# Side-chain swaps in a nanobody against a bacterial prismane/CO dehydrogenase family protein

The starting design is a nanobody whose CDR2 and CDR3 loops lie against strands, a loop and a helix of a bacterial prismane/CO dehydrogenase family protein. All structures and binding effects here are computed, not measured.

Target: MHEGCSGSFQDGKQIVEKLRMMGFSNQTMPIPLFITCECGKTFEMVTFEDRCENCGMVYGVTPCHAFDPINVMAAGINYK

Starting nanobody: DVQLVESGGGLVQPGGSLRLSCAASGRSVSSYVMGWFRQAPGKAREFVVAITLDGIIIDAVSLEGRFTISRDNAKNTVYLQINSLRPEDTAVYYCASQRPGLAVELLLLGRGAYWGQGTLVTVSS

This is the structural model for those sequences.
């Protein structure tokens, strides 16, 4: 939803589904992000959709927001 | 959908200690990254300490380890132990639970959380 991009939080599931639909999920980001997962593990996120190696939480970030870890959102443990 | 109520604030002398409590209802505290923030008069709310789902503690370096978070799942309560109290610790202290699915970095900025009403700590004689 275009209105959701103007400052509203987006659900991490919505982000990951958008990435998958656009074919960006496995694309390498220009600069990797270091993310602190809800479990506490800090991991290197290298693709626009990536996952925590400790708990399996799937994370996504849109290309236009991939400059800052605060824009990264979880879709769910082993989200399919 | 989680409701948070802080308690334990009050007037204390410098050098003292205080334990704040954050009782949760509606959801288990074990399901959330939980944190404490504070807001001194006339200042922005600032991050103090958080505990992650697996119990990893993230604290604000500037507070020199004087603030300790703990979680008691049986009581559905989160605590903040404040030691060696200083006048600059005077603030309203807020308990926070991060909405599930957000990177912990967003909570550290004070965003994307459910908040309690706050409890006032005054450090002065």
């Amino acid at each position: 939803m275009h209105e959701g991009c103007s400052g509203s939080f987006q659900d991490g599931k919505q982000i990951v589904e958008k990435l998958r639909m656009m074919g960006f999920s496995n694309q390498t980001m220009p600069i990797p992000l270091f993310i602190t997962c809800e479990c506490g593990k800090t991991f290197e996120m290298v693709t626009f959709e990536d996952r925590c190696e400790n708990c399996g939480m799937v994370y996504g970030v849109t290309p236009c927001h991939a400059f800052d870890p605060i824009n990264v959102m979880a879709a769910g443990i082993n989200y399919k | 959908d989680v409701q948070l109520v802080e308690s334990g604030g009050g007037l204390v002398q410098p050098g003292g200690s205080l334990r704040l409590s954050c009782a949760a209802s509606g959801r288990s505290v074990s399901s959330y990254v939980m944190g404490w923030f504070r807001q001194a008069p006339g200042k922005a709310r600032e991050f103090v300490v958080a505990i992650t789902l697996d119990g990893i503690i993230i604290d604000a370096v500037s507070l020199e380890g004087r603030f300790t978070i703990s979680r008691d799942n049986a009581k559905n309560t989160v605590y903040l132990q404040i030691n060696s109290l200083r006048p600059e610790d005077t603030a309203v202290y807020y308990c926070a639970s991060q909405r599930p699915g957000l990177a912990v970095e967003l909570l550290l900025l004070g965003r994307g959380a459910y908040w309690g009403q706050g409890t006032l700590v005054t450090v002065s004689s």

Numbering runs sequentially along each chain, without an antibody scheme. In CDR2, T52, L53, D54 and I56 engage target E38–G40, joined at E38 by V33 of CDR1. In CDR3, G101 hydrogen-bonds to target E38 and A74, and V104 and E105 to target T36. Binder L102 rests on target M73, and binder L106 and L109 on target I70.

## 1. D54→N, G101→A, L106→F

The mutant carrying D54→N, G101→A and L106→F is a poorer predicted binder than the start. It has no reliable pose, so its contacts are unknown. Binder G101 bonds through its backbone to target E38 and A74, and even an added methyl group may crowd that approach.

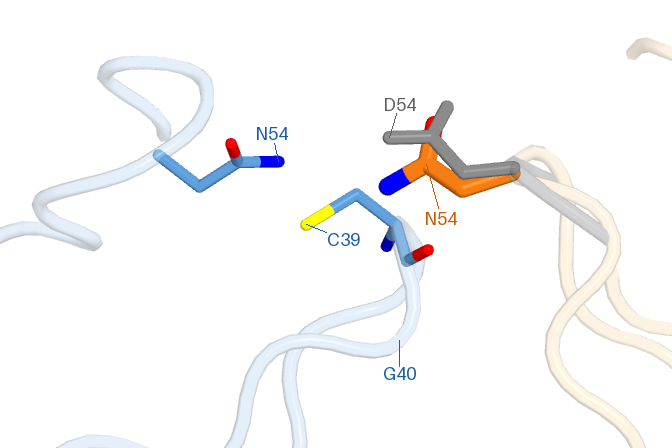
D54→N overlaid on the earlier pose near target C39, G40 and N54, with the old side chain gray, the new one orange and target residues blue. These views use one predicted model apiece and draw its polar contacts as dashes; the description keeps to bonds found in a majority of the models.

## 2. L53→G, R111→T

Together, L53→G and R111→T are expected to reduce affinity. No dependable complex emerges. Glycine removes the side chain that lies against target E38 and may loosen CDR2, whereas binder R111 only grazes target I70 to begin with.

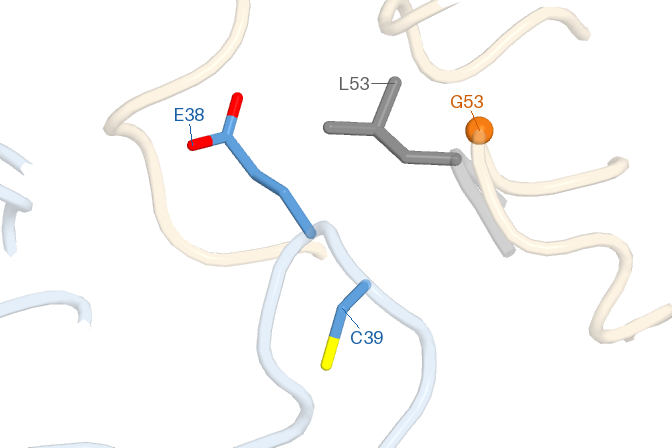
L53→G overlaid on the earlier pose beside target E38 and C39.

## 3. V104→Y, L109→Y

The pair V104→Y and L109→Y is predicted to be deleterious. The original aliphatic side chains meet target T36 and I70, respectively. Tyrosine rings may be too bulky for these sites, but the mutant's placement is too uncertain to tell.

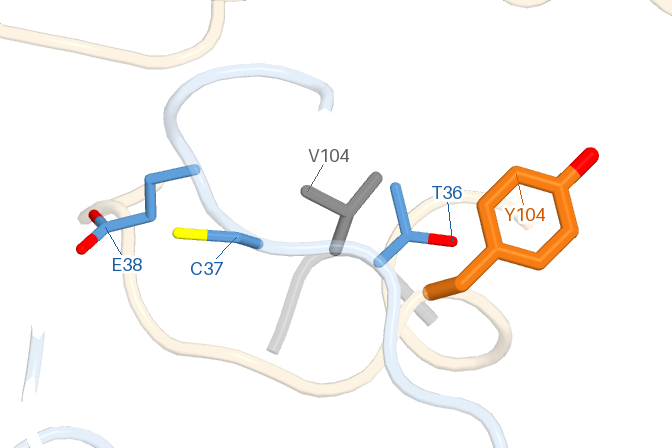
V104→Y overlaid on the earlier pose beside target T36, C37 and E38.

## 4. L53→Y, G101→M

With L53→Y and G101→M, the mutant is inferior by the score. Both binder positions normally form backbone hydrogen bonds with target E38. Larger side chains could obstruct these, though no trustworthy pose confirms it.

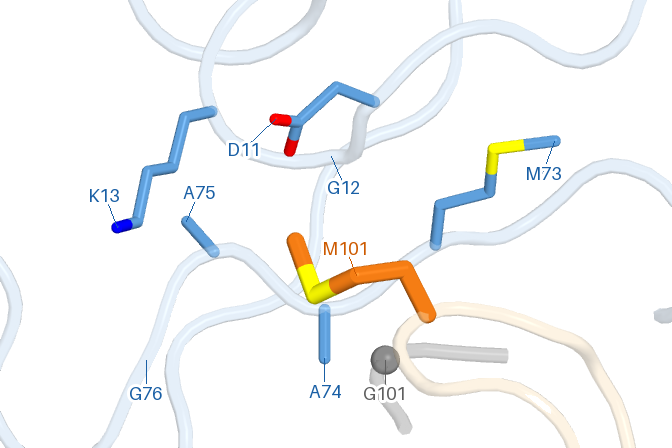
G101→M overlaid on the earlier pose near target D11–K13 and M73–G76.

## 5. D54→E, G101→S, L102→P

Lower affinity is expected from D54→E, G101→S and L102→P. The binding mode is unresolved. Glutamate lengthens a residue that bonds to target N54, while serine and proline may reshape the stretch of CDR3 facing target M73 and A74.

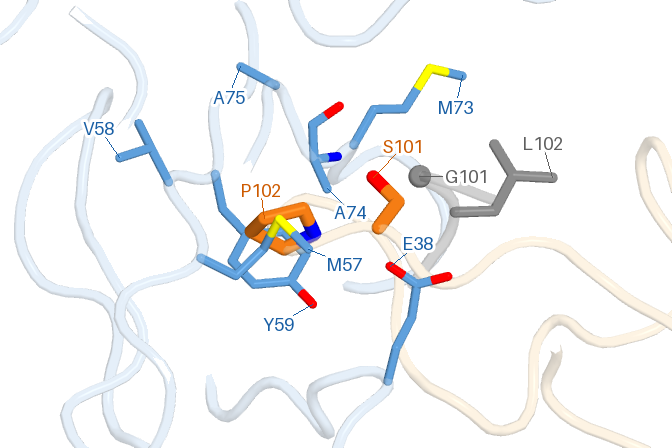
G101→S and L102→P overlaid on the earlier pose near target E38, Y59, M73 and A74.

## 6. G101→L, L109→Y

Combining G101→L with L109→Y gives a poorer predicted binder. It cannot be placed with confidence. Added bulk beside target A74 or I70 could be responsible, and neither swap is tested alone.

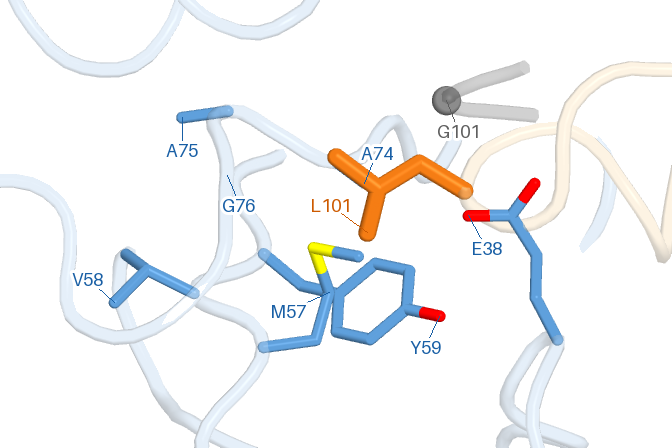
G101→L overlaid on the earlier pose near target E38, M57–Y59 and A74–G76.

## 7. V33→Y, D54→P

V33→Y with D54→P is predicted to be deleterious, so the start remains the current lead. The pose is uncertain. Tyrosine may crowd target E38, and proline, rigid and lacking an amide hydrogen, may upset backbone pairing with target C39.

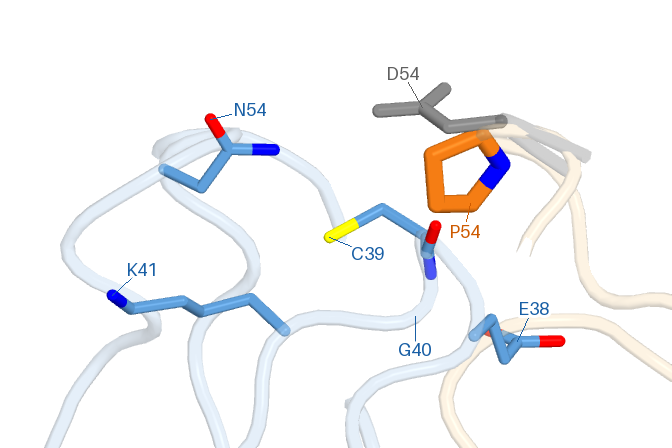
D54→P overlaid on the earlier pose near target E38–K41 and N54.

## 8. S31→D, E105→S

The mutant with S31→D and E105→S is a better predicted binder and becomes the current lead. Binder position 31 makes no lasting contact before or after. Binder S105 keeps a hydrogen bond to the target T36 backbone but gives up glutamate's other contacts with T36 and P69.

Elsewhere, binder R111 gains a salt bridge to target D68, and binder L102 and V104 reach target I70 and E38, respectively, while binder I56 leaves target G40. Removing a negative charge near an acidic surface may help, although the swaps are not separated.

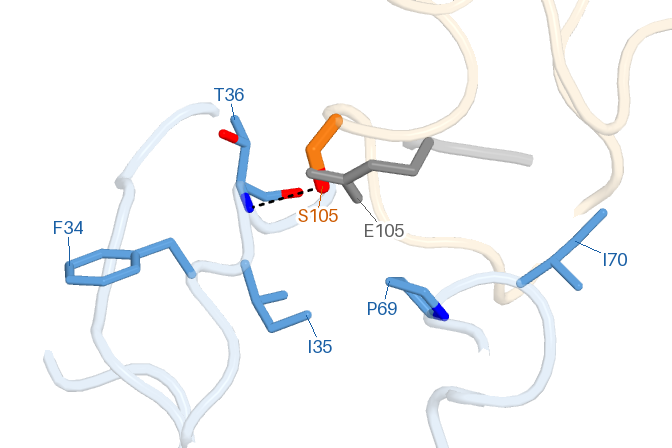
E105→S beside target F34–T36, P69 and I70.

## 9. G101→R, S105→T, L106→I

G101→R, S105→T and L106→I are expected to reduce affinity sharply. No credible pose remains. Arginine adds a long, charged chain beside target A74, and the two β-branched residues may fit less easily against target T36, P69 and I70.

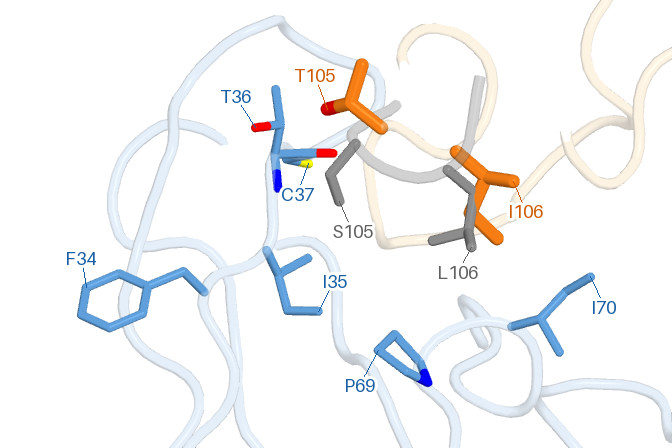
S105→T and L106→I overlaid on the earlier pose near target F34–C37, P69 and I70.

## 10. D54→W, L102→F, L109→E

D54→W, L102→F and L109→E are together predicted to be beneficial, and all pass into the current lead. Where aspartate touched only target C39, tryptophan spreads over target E38, C39, C55, M57 and I77. Binder F102 retains target M73 but not I70, and position 109 has no stable contact in either form.

Binder T52 and L53 gain hydrogen bonds to target E38, while binder V33 and G101 lose touch with it. The broader nonpolar contact plausibly contributes, but no swap is isolated.

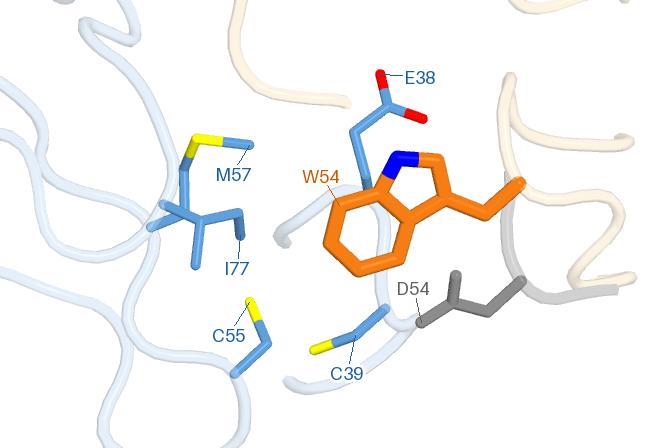
D54→W among target E38, C39, C55, M57 and I77.

## 11. T52→Q, L53→V

T52→Q plus L53→V yields a much poorer predicted binder. In the current lead, both residues lie against target E38 and hydrogen-bond to it. A longer glutamine and a β-branched valine may disturb that fit, though the new arrangement is undetermined.

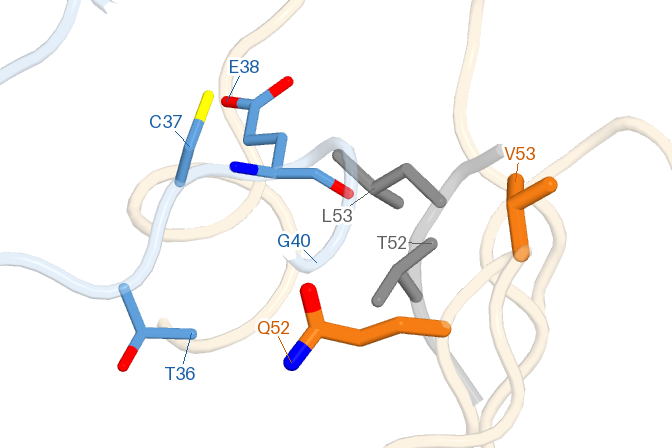
T52→Q and L53→V near target T36–E38 and G40.

## 12. G101→A, L106→F

The G101→A, L106→F mutant is far inferior by the score. As in mutant 1, the pose is unreliable, this time without a swap at binder position 54. Crowding at target A74, or an awkward ring against target P69 and I70, could explain it.

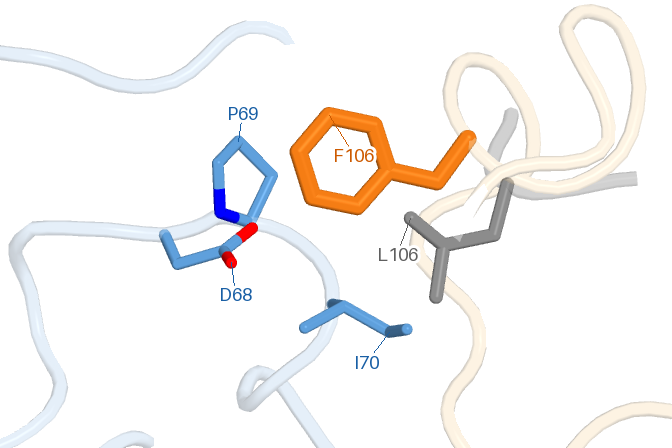
L106→F beside target D68, P69 and I70.

## 13. G101→L, F102→W

A large drop in affinity is expected from G101→L with F102→W. The model finds no convincing placement. Enlarging these neighbours may prevent the binder from pairing with the target A74 backbone while covering target M73.

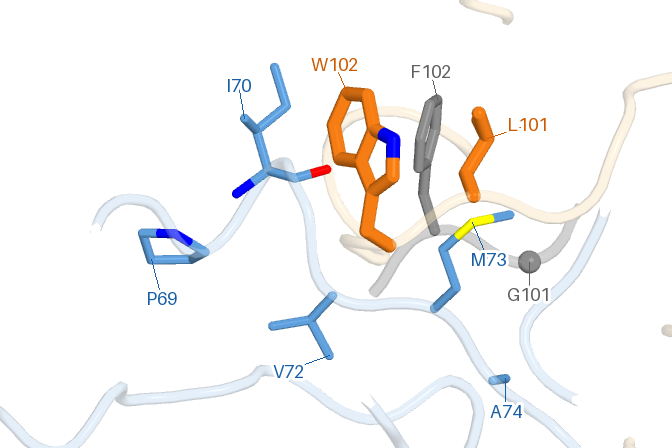
F102→W and G101→L near target P69, I70 and V72–A74.

## 14. T52→H, L53→Y

T52→H and L53→Y are jointly predicted to be strongly deleterious. Rings replace the residues holding target E38, and the complex is poorly defined. Taken with mutant 11, this suggests that at least one of these positions is sensitive to shape.

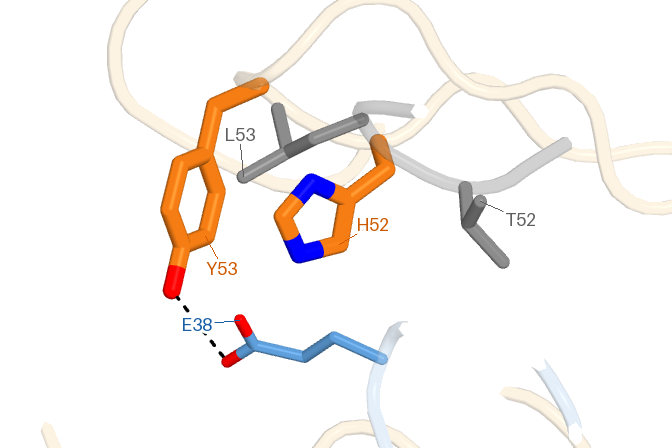
T52→H and L53→Y beside target E38.

## 15. W54→D, S105→Q

W54→D with S105→Q is expected to enhance affinity, and this mutant becomes the current lead. Serine contacted only target T36. Glutamine hydrogen-bonds to the backbones of target F34 and T36 and to the T36 side chain, and lies against I35, T36 and P69. Its amide offers glutamate's reach without the charge and can donate hydrogen bonds.

Binder D54 trades tryptophan's broad packing for hydrogen bonds to target C39 and N54, and binder T52 shifts from target E38 back to C39 and G40. Either swap, or both, may underlie the gain.

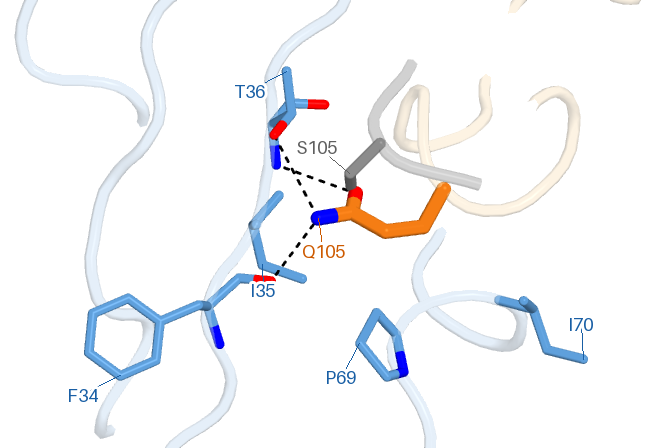
S105→Q beside target F34–T36, P69 and I70.

## 16. G101→F, E109→D

With G101→F and E109→D, the nanobody is a far poorer predicted binder. Its pose is unresolved. A phenyl ring may block the backbone bonds to target E38 and A74, while aspartate preserves the negative charge that sat near target D68.

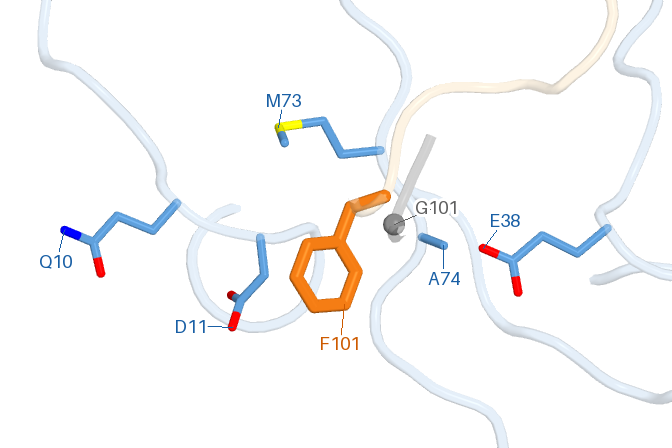
G101→F near target Q10, D11, E38, M73 and A74.

## 17. D54→T, F102→V

D54→T combined with F102→V is markedly inferior by the score. Threonine may not reproduce aspartate's hydrogen bond to target N54, and valine may be too short to cover target M73. Without a reliable pose, both remain conjectures.

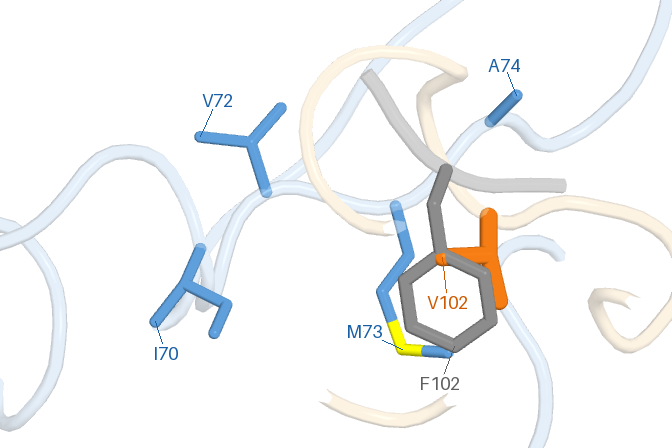
F102→V near target I70 and V72–A74.

## 18. I56→S, L106→W, E109→K

I56→S, L106→W and E109→K are expected to reduce affinity, and the current lead stands. Binder K109 turns a like-charge pairing with target D68 into a salt bridge, and binder W106 still meets target I70. However, binder S56 only brushes target G40, and hydrogen bonds from binder T52 to target C39 and binder D54 to target N54 disappear. These CDR2 losses may outweigh the new salt bridge.

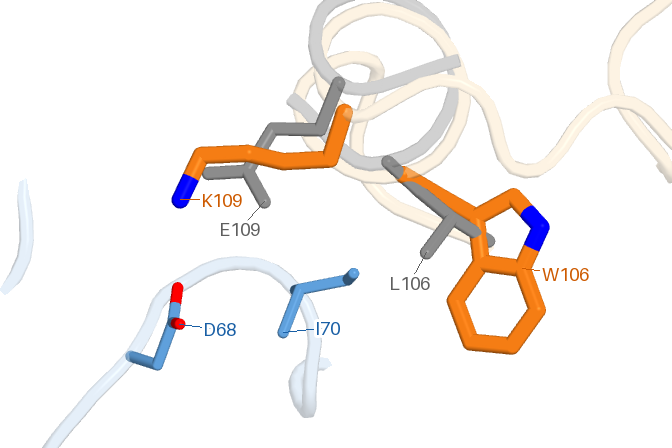
E109→K and L106→W beside target D68 and I70.

## Final design and the target's preferences

Mutant 15 is the best overall, differing from the start by S31→D, L102→F, E105→Q and L109→E. It is a far better predicted binder than the start, with an interface modelled at moderate confidence.

Final nanobody: DVQLVESGGGLVQPGGSLRLSCAASGRSVSDYVMGWFRQAPGKAREFVVAITLDGIIIDAVSLEGRFTISRDNAKNTVYLQINSLRPEDTAVYYCASQRPGFAVQLLLEGRGAYWGQGTLVTVSS

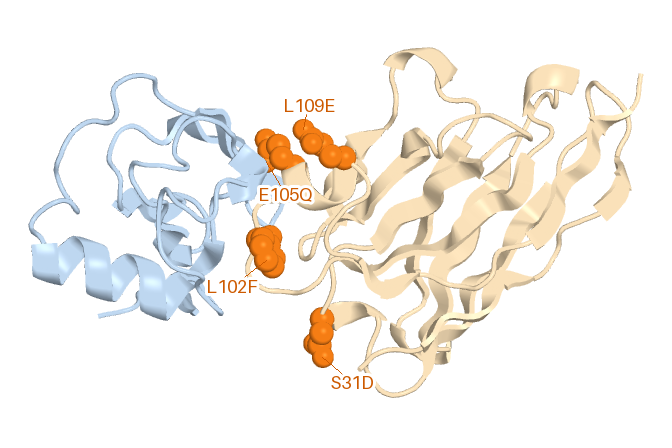
The final complex, with the target pale blue, the binder pale orange and side chains that differ from the start as orange spheres.

Every mutant combines swaps, so preferences at single positions are inferred. In CDR3, the predictions favor glycine at 101 against target A74, valine at 104 pairing with target T36, and a long, neutral hydrogen-bonding residue, glutamine, at 105 along target F34–T36. Phenylalanine or leucine at 102 covers target M73, and leucine at 106 covers target I70.

In CDR2, they favor keeping T52, L53 and I56 around target E38–G40. Binder position 54 accepts hydrogen-bonding aspartate or broadly packing tryptophan. The contacts do not explain any benefit from binder D31 or E109.

The predictions disfavor replacing binder G101, since every mutant that does so fares worse. They also weigh against prolines in the contact loops, tyrosines in place of aliphatic contact residues, and a salt bridge gained alongside a weaker CDR2 hold.